# Substitutions in an antibody Fv directed at a helix-turn-helix regulator

The target is a helix-turn-helix transcriptional regulator from Fructilactobacillus sanfranciscensis, or possibly one domain of it.

Target sequence: MKEYPKDPEFKRFYDEEASKTELALAVKSLRDQFGLSQVEFAKLVGKTQPIISRIETGETNPSFKLLNEIADKTNKKIEIKFV

Starting Fv: VH: QVQLVQSGAEVKKPGSSVKVSCKASGGSIDYLLISWVRQAPGQGLEYLGEVVALTNYTNYNKKFKGRVTITADKSTSTAYMELSSLRSEDTAVYYCARLDLRKSPRGEKIYYWGQGTMVTVSS VL: DVVMTQSPLSLPVTLGQPASISCRSSQSLVDSNGNNVLNWFQQRPGQSPRRLIYKASNRDSGVPDRFSGSGSGTDFTLKISRVEAEDVGVYYCMQTKQELPTFGQGTKLEIK

The site is mostly helical, comprising target residues between K28 and G46, together with K73 to N75. Numbering runs sequentially along each chain and follows no antibody scheme. All structures and binding outcomes here are predicted rather than measured.

## Heavy-chain K109V

The first mutant places valine at heavy-chain K109, a CDR-H3 residue resting against target L36. Its affinity is estimated to be close to that of the starting Fv, which remains the working design. The valine cannot be placed reliably, but the result suggests that lysine is dispensable here.

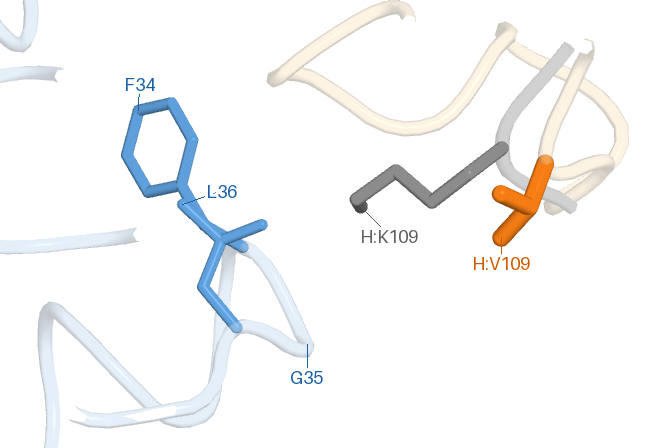
Heavy-chain K109V near target F34, G35 and L36, with the old side chain gray, the new one orange and target residues blue. These views use one predicted model apiece and draw its polar contacts as dashes; the description keeps to bonds found in a majority of the models.

## Heavy-chain K103G

Heavy-chain K103, also in CDR-H3, lies against target F34. Introducing K103G is predicted to leave affinity about the same, and the lysine is retained. Although the mutant's contacts are uncertain, tolerance of glycine implies that this side chain contributes little overall.

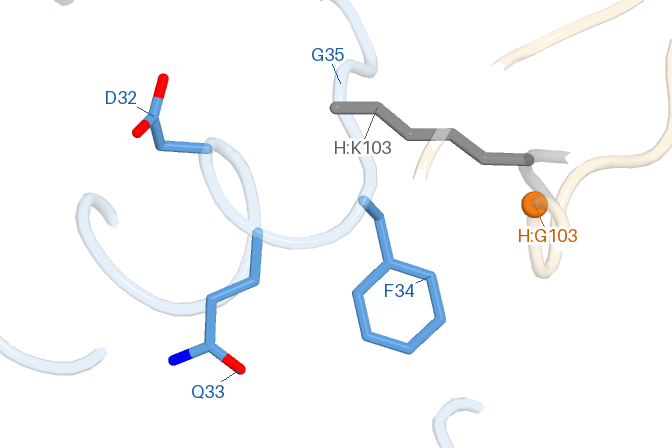
Heavy-chain K103G beside target D32, Q33, F34 and G35.

## Heavy-chain Y31E

Y31E exchanges the heavy-chain CDR-H1 tyrosine that contacts target L44 for glutamate. The mutant is modelled as a compromised binder and is set aside. No dependable structure emerges, but a carboxylate is probably a poor substitute for an aromatic ring against leucine.

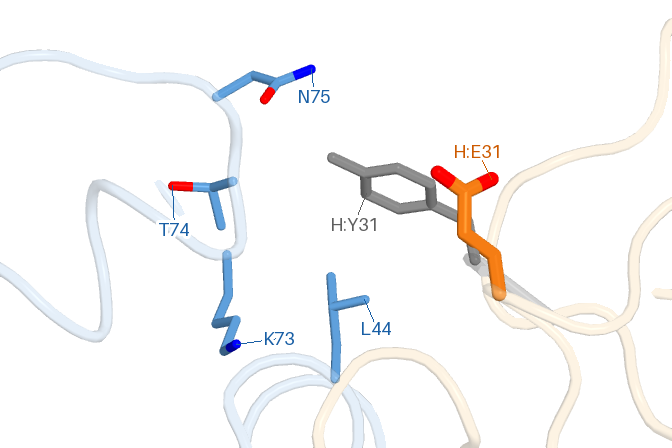
Heavy-chain Y31E with target L44, K73, T74 and N75.

## Heavy-chain V52I

V52I adds one carbon to a heavy-chain CDR-H2 side chain that touches target K43. One would expect this mutant to bind more weakly than the working design, so valine stays. The new geometry is unresolved, though the space beside the target lysine may be too tight for isoleucine.

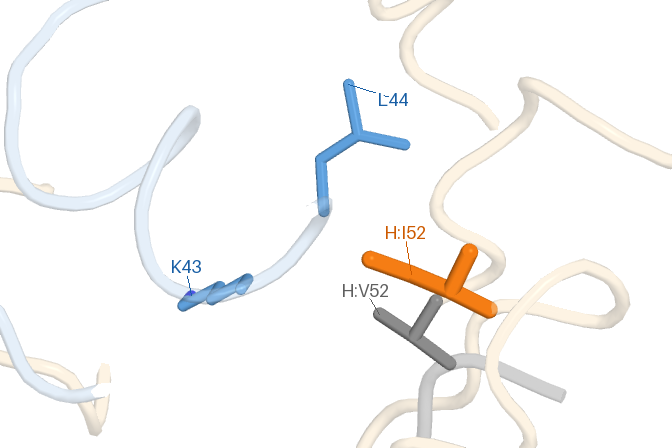
Heavy-chain V52I next to target K43 and L44.

## Light-chain K97F

K97F puts phenylalanine at a light-chain CDR-L3 position that only grazes target V39. Its affinity is estimated to be lower than that of the working design, and it is dropped. With so marginal an original contact and no trustworthy model of the mutant, the loss is unexplained.

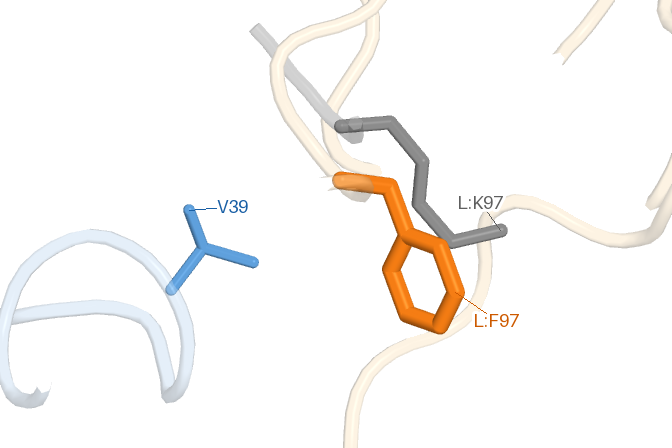
Light-chain K97F near target V39.

## Heavy-chain T55S

Heavy-chain T55, in CDR-H2, hydrogen-bonds to the backbone of target K43 and contacts target V45, G46 and K73. Introducing T55S raises the predicted affinity, and this mutant becomes the working design.

Serine keeps the hydrogen bond and the contacts with target V45 and K73, but no longer touches G46. Elsewhere, heavy-chain L101 gains contact with target L36, while light-chain E99 loses a hydrogen bond to the backbone of target Q49. Removing the methyl group may let the loop settle more comfortably while preserving its hydroxyl.

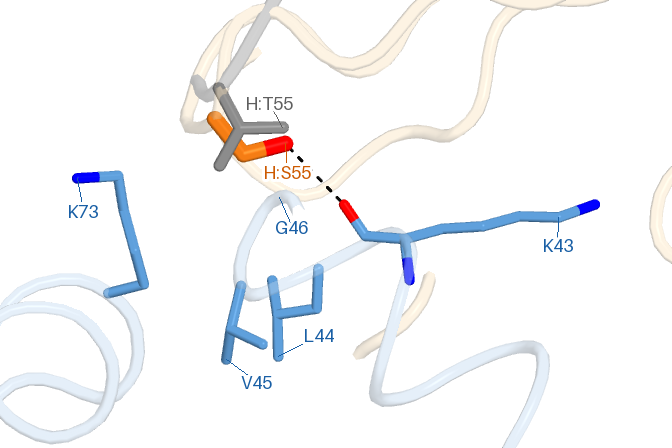
Heavy-chain T55S with target K43 to G46 and K73.

## Heavy-chain S55G

S55G removes the new heavy-chain side chain, which bonds to the target K43 backbone and meets target V45 and K73. The mutant behaves in prediction as a severely compromised binder, and serine is kept. Its arrangement on the target is uncertain, but loss of the hydroxyl and greater loop flexibility could both contribute.

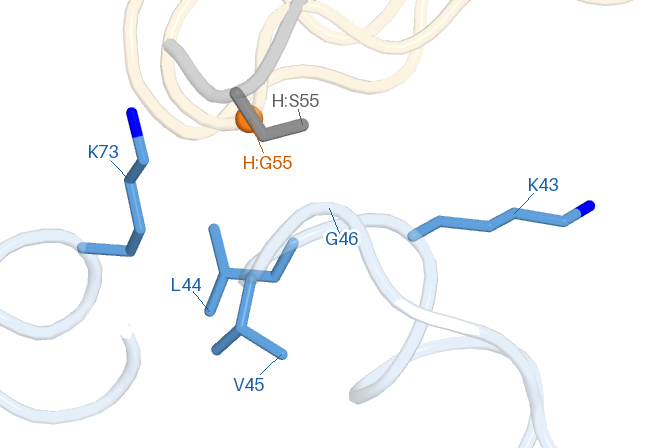
Heavy-chain S55G with target K43 to G46 and K73.

## Heavy-chain K109L

K109L replaces a heavy-chain lysine that, in the current working design, touches target L36, hydrogen-bonds to the target G35 backbone and forms a salt bridge with target E40. One would expect the mutant to bind more tightly, and it is carried forward alongside T55S.

Leucine retains only the contact with target L36, and light-chain S32 and N33 lose hydrogen bonds to the backbones of target Q38 and L36, respectively. Nonpolar packing may be worth more here than the lysine's polar bonds, which must repay the cost of shedding water. Valine, neutral in the starting background, may be too short to offer the same benefit.

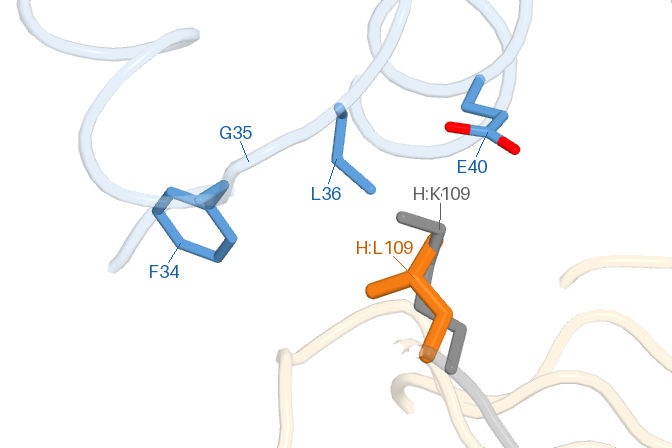
Heavy-chain K109L beside target F34, G35, L36 and E40.

## Light-chain S32Q

S32Q lengthens a light-chain CDR-L1 residue that both touches and hydrogen-bonds to target Q38. The estimated affinity is close to that of the working design, which is left unchanged. Glutamine maintains the contact without the hydrogen bond, suggesting that the bond is minor or that the longer side chain compensates.

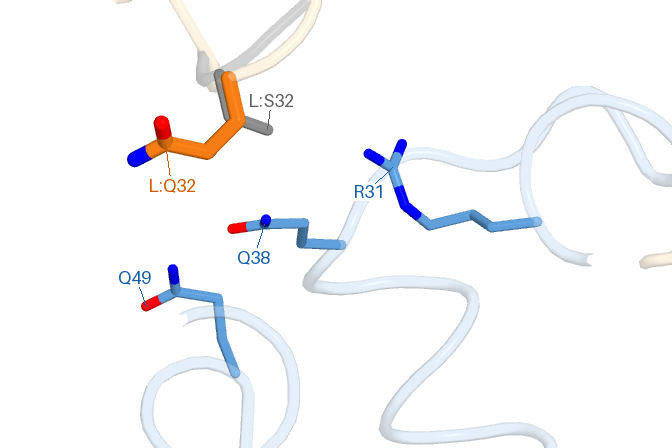
Light-chain S32Q with target R31, Q38 and Q49.

## Heavy-chain Y57L

Heavy-chain Y57, in CDR-H2, lies against target K43. Introducing Y57L sharply lowers the computed affinity, so tyrosine remains. Leucine's contacts cannot be assigned with confidence, but it plausibly lacks the broad aromatic surface that accommodates a lysine side chain.

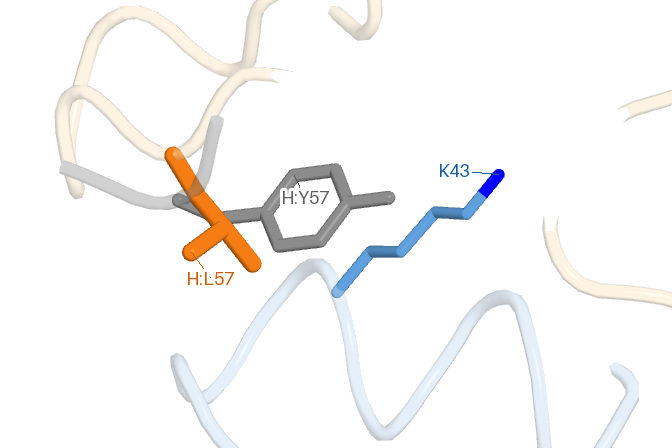
Heavy-chain Y57L beside target K43.

## Heavy-chain S55T

S55T restores threonine where the heavy-chain serine engages the target K43 backbone, V45 and K73. The mutant is modelled as a much poorer binder than the working design and is not retained. Threonine preserves these interactions and again touches target G46, while light-chain N33 regains its hydrogen bond to the target L36 backbone. The added contacts evidently do not compensate, consistent with the methyl group crowding the target near G46.

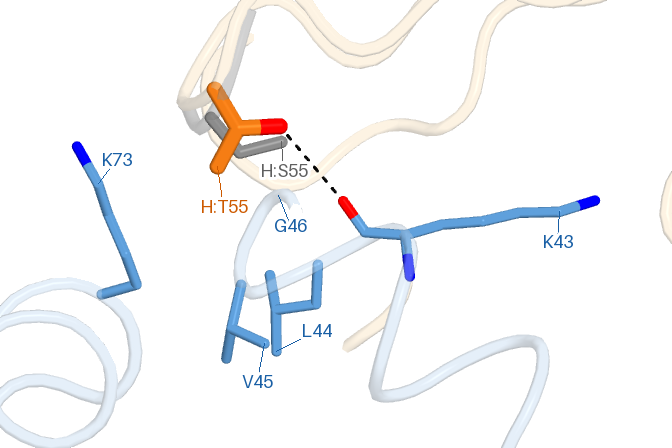
Heavy-chain S55T with target K43 to G46 and K73.

## Heavy-chain E50W

E50W substitutes tryptophan for the heavy-chain CDR-H2 glutamate that forms a salt bridge with target K43. One would expect far weaker binding, and glutamate stays. The resulting complex is poorly defined, but removing the lysine's charge partner while adding a bulky ring is a likely cause.

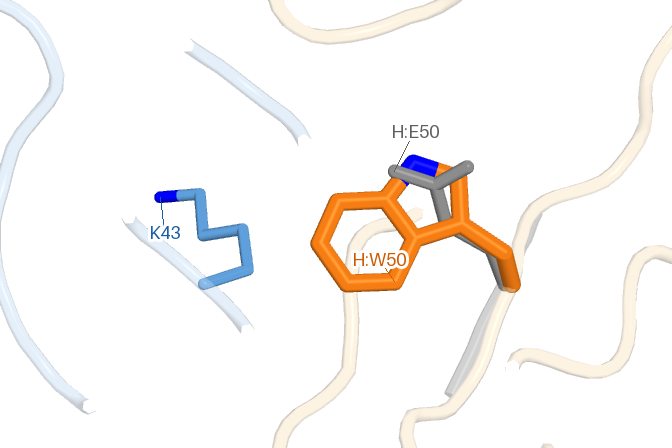
Heavy-chain E50W near target K43, with the old binder superposed on the new pose.

## Heavy-chain S55D

S55D introduces a carboxylate in place of the heavy-chain hydroxyl that bonds to the target K43 backbone. Affinity is estimated to fall far below that of the working design, and the substitution is discarded. No reliable contacts are available, but charged aspartate cannot donate a hydrogen bond as serine does, and it may be costly to bury.

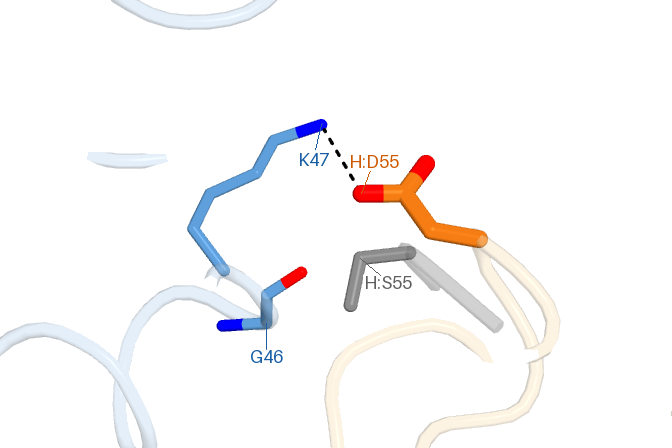
Heavy-chain S55D near target G46 and K47, with the old binder superposed on the new pose.

## Heavy-chain R102F

Heavy-chain R102, in CDR-H3, makes only glancing contact with target F34. Introducing R102F greatly reduces the predicted affinity, so arginine is kept. Phenylalanine merely brushes target F34 and L36, and these contacts do not account for so large an effect.

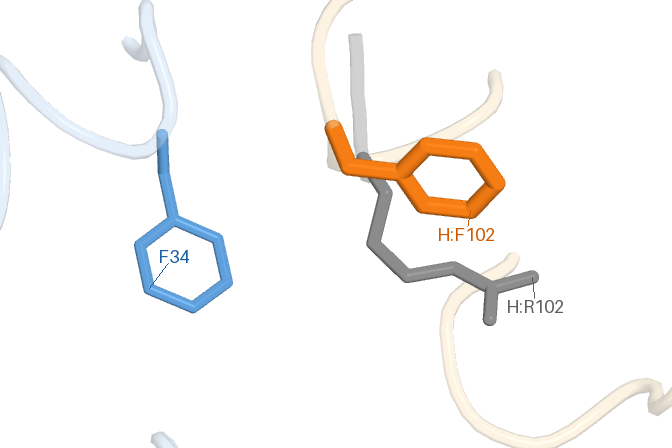
Heavy-chain R102F next to target F34.

## Light-chain N33D

N33D gives a negative charge to a light-chain CDR-L1 position that hydrogen-bonds to target R31. The mutant behaves in the calculations as an improved binder and becomes the working design. Aspartate forms a salt bridge with target R31, although it also lies near the like-charged target D32. The attraction presumably outweighs the repulsion, with little change in side-chain shape.

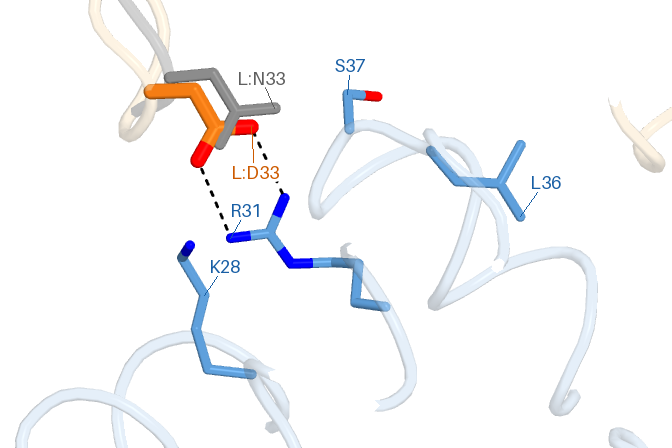
Light-chain N33D with target K28, R31, L36 and S37.

## Heavy-chain T55S/K109L with light-chain N33D

The best design of the series combines these three substitutions. Its interface is modelled with confidence, and it is predicted to bind far more tightly than the starting Fv.

Final Fv: VH: QVQLVQSGAEVKKPGSSVKVSCKASGGSIDYLLISWVRQAPGQGLEYLGEVVALSNYTNYNKKFKGRVTITADKSTSTAYMELSSLRSEDTAVYYCARLDLRKSPRGELIYYWGQGTMVTVSS VL: DVVMTQSPLSLPVTLGQPASISCRSSQSLVDSDGNNVLNWFQQRPGQSPRRLIYKASNRDSGVPDRFSGSGSGTDFTLKISRVEAEDVGVYYCMQTKQELPTFGQGTKLEIK

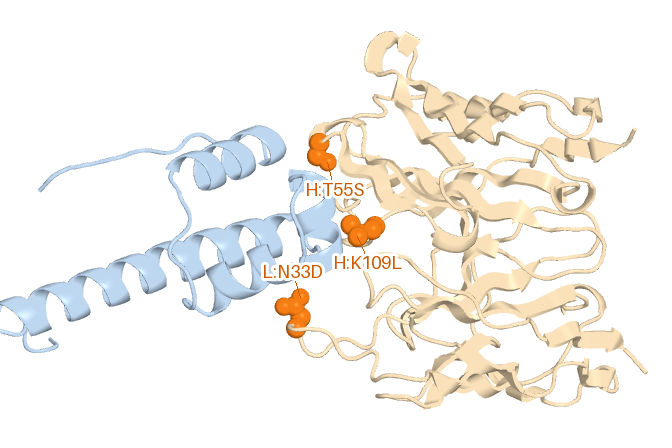
The final complex, with the target pale blue, the binder pale orange and the side chains of heavy-chain T55S/K109L and light-chain N33D as orange spheres.

The predictions favor a binder that surrounds target K43 with heavy-chain CDR-H2: an acidic partner at 50, a compact valine at 52, an aromatic ring at 57 and a small hydroxyl at 55 for the backbone. Serine is preferred there to threonine, glycine and aspartate. Target L36 and L44 appear to suit nonpolar surfaces, supplied by heavy-chain Y31, L109 and the untested L101, while target R31 favors aspartate at light-chain 33.

Heavy-chain 103 and light-chain 32 tolerate the one substitution tried at each. The predictions argue against added bulk or loss of the aromatic ring around target K43, against glutamate facing target L44, and against phenylalanine in place of heavy-chain R102 or light-chain K97, even though those two residues scarcely reach the target.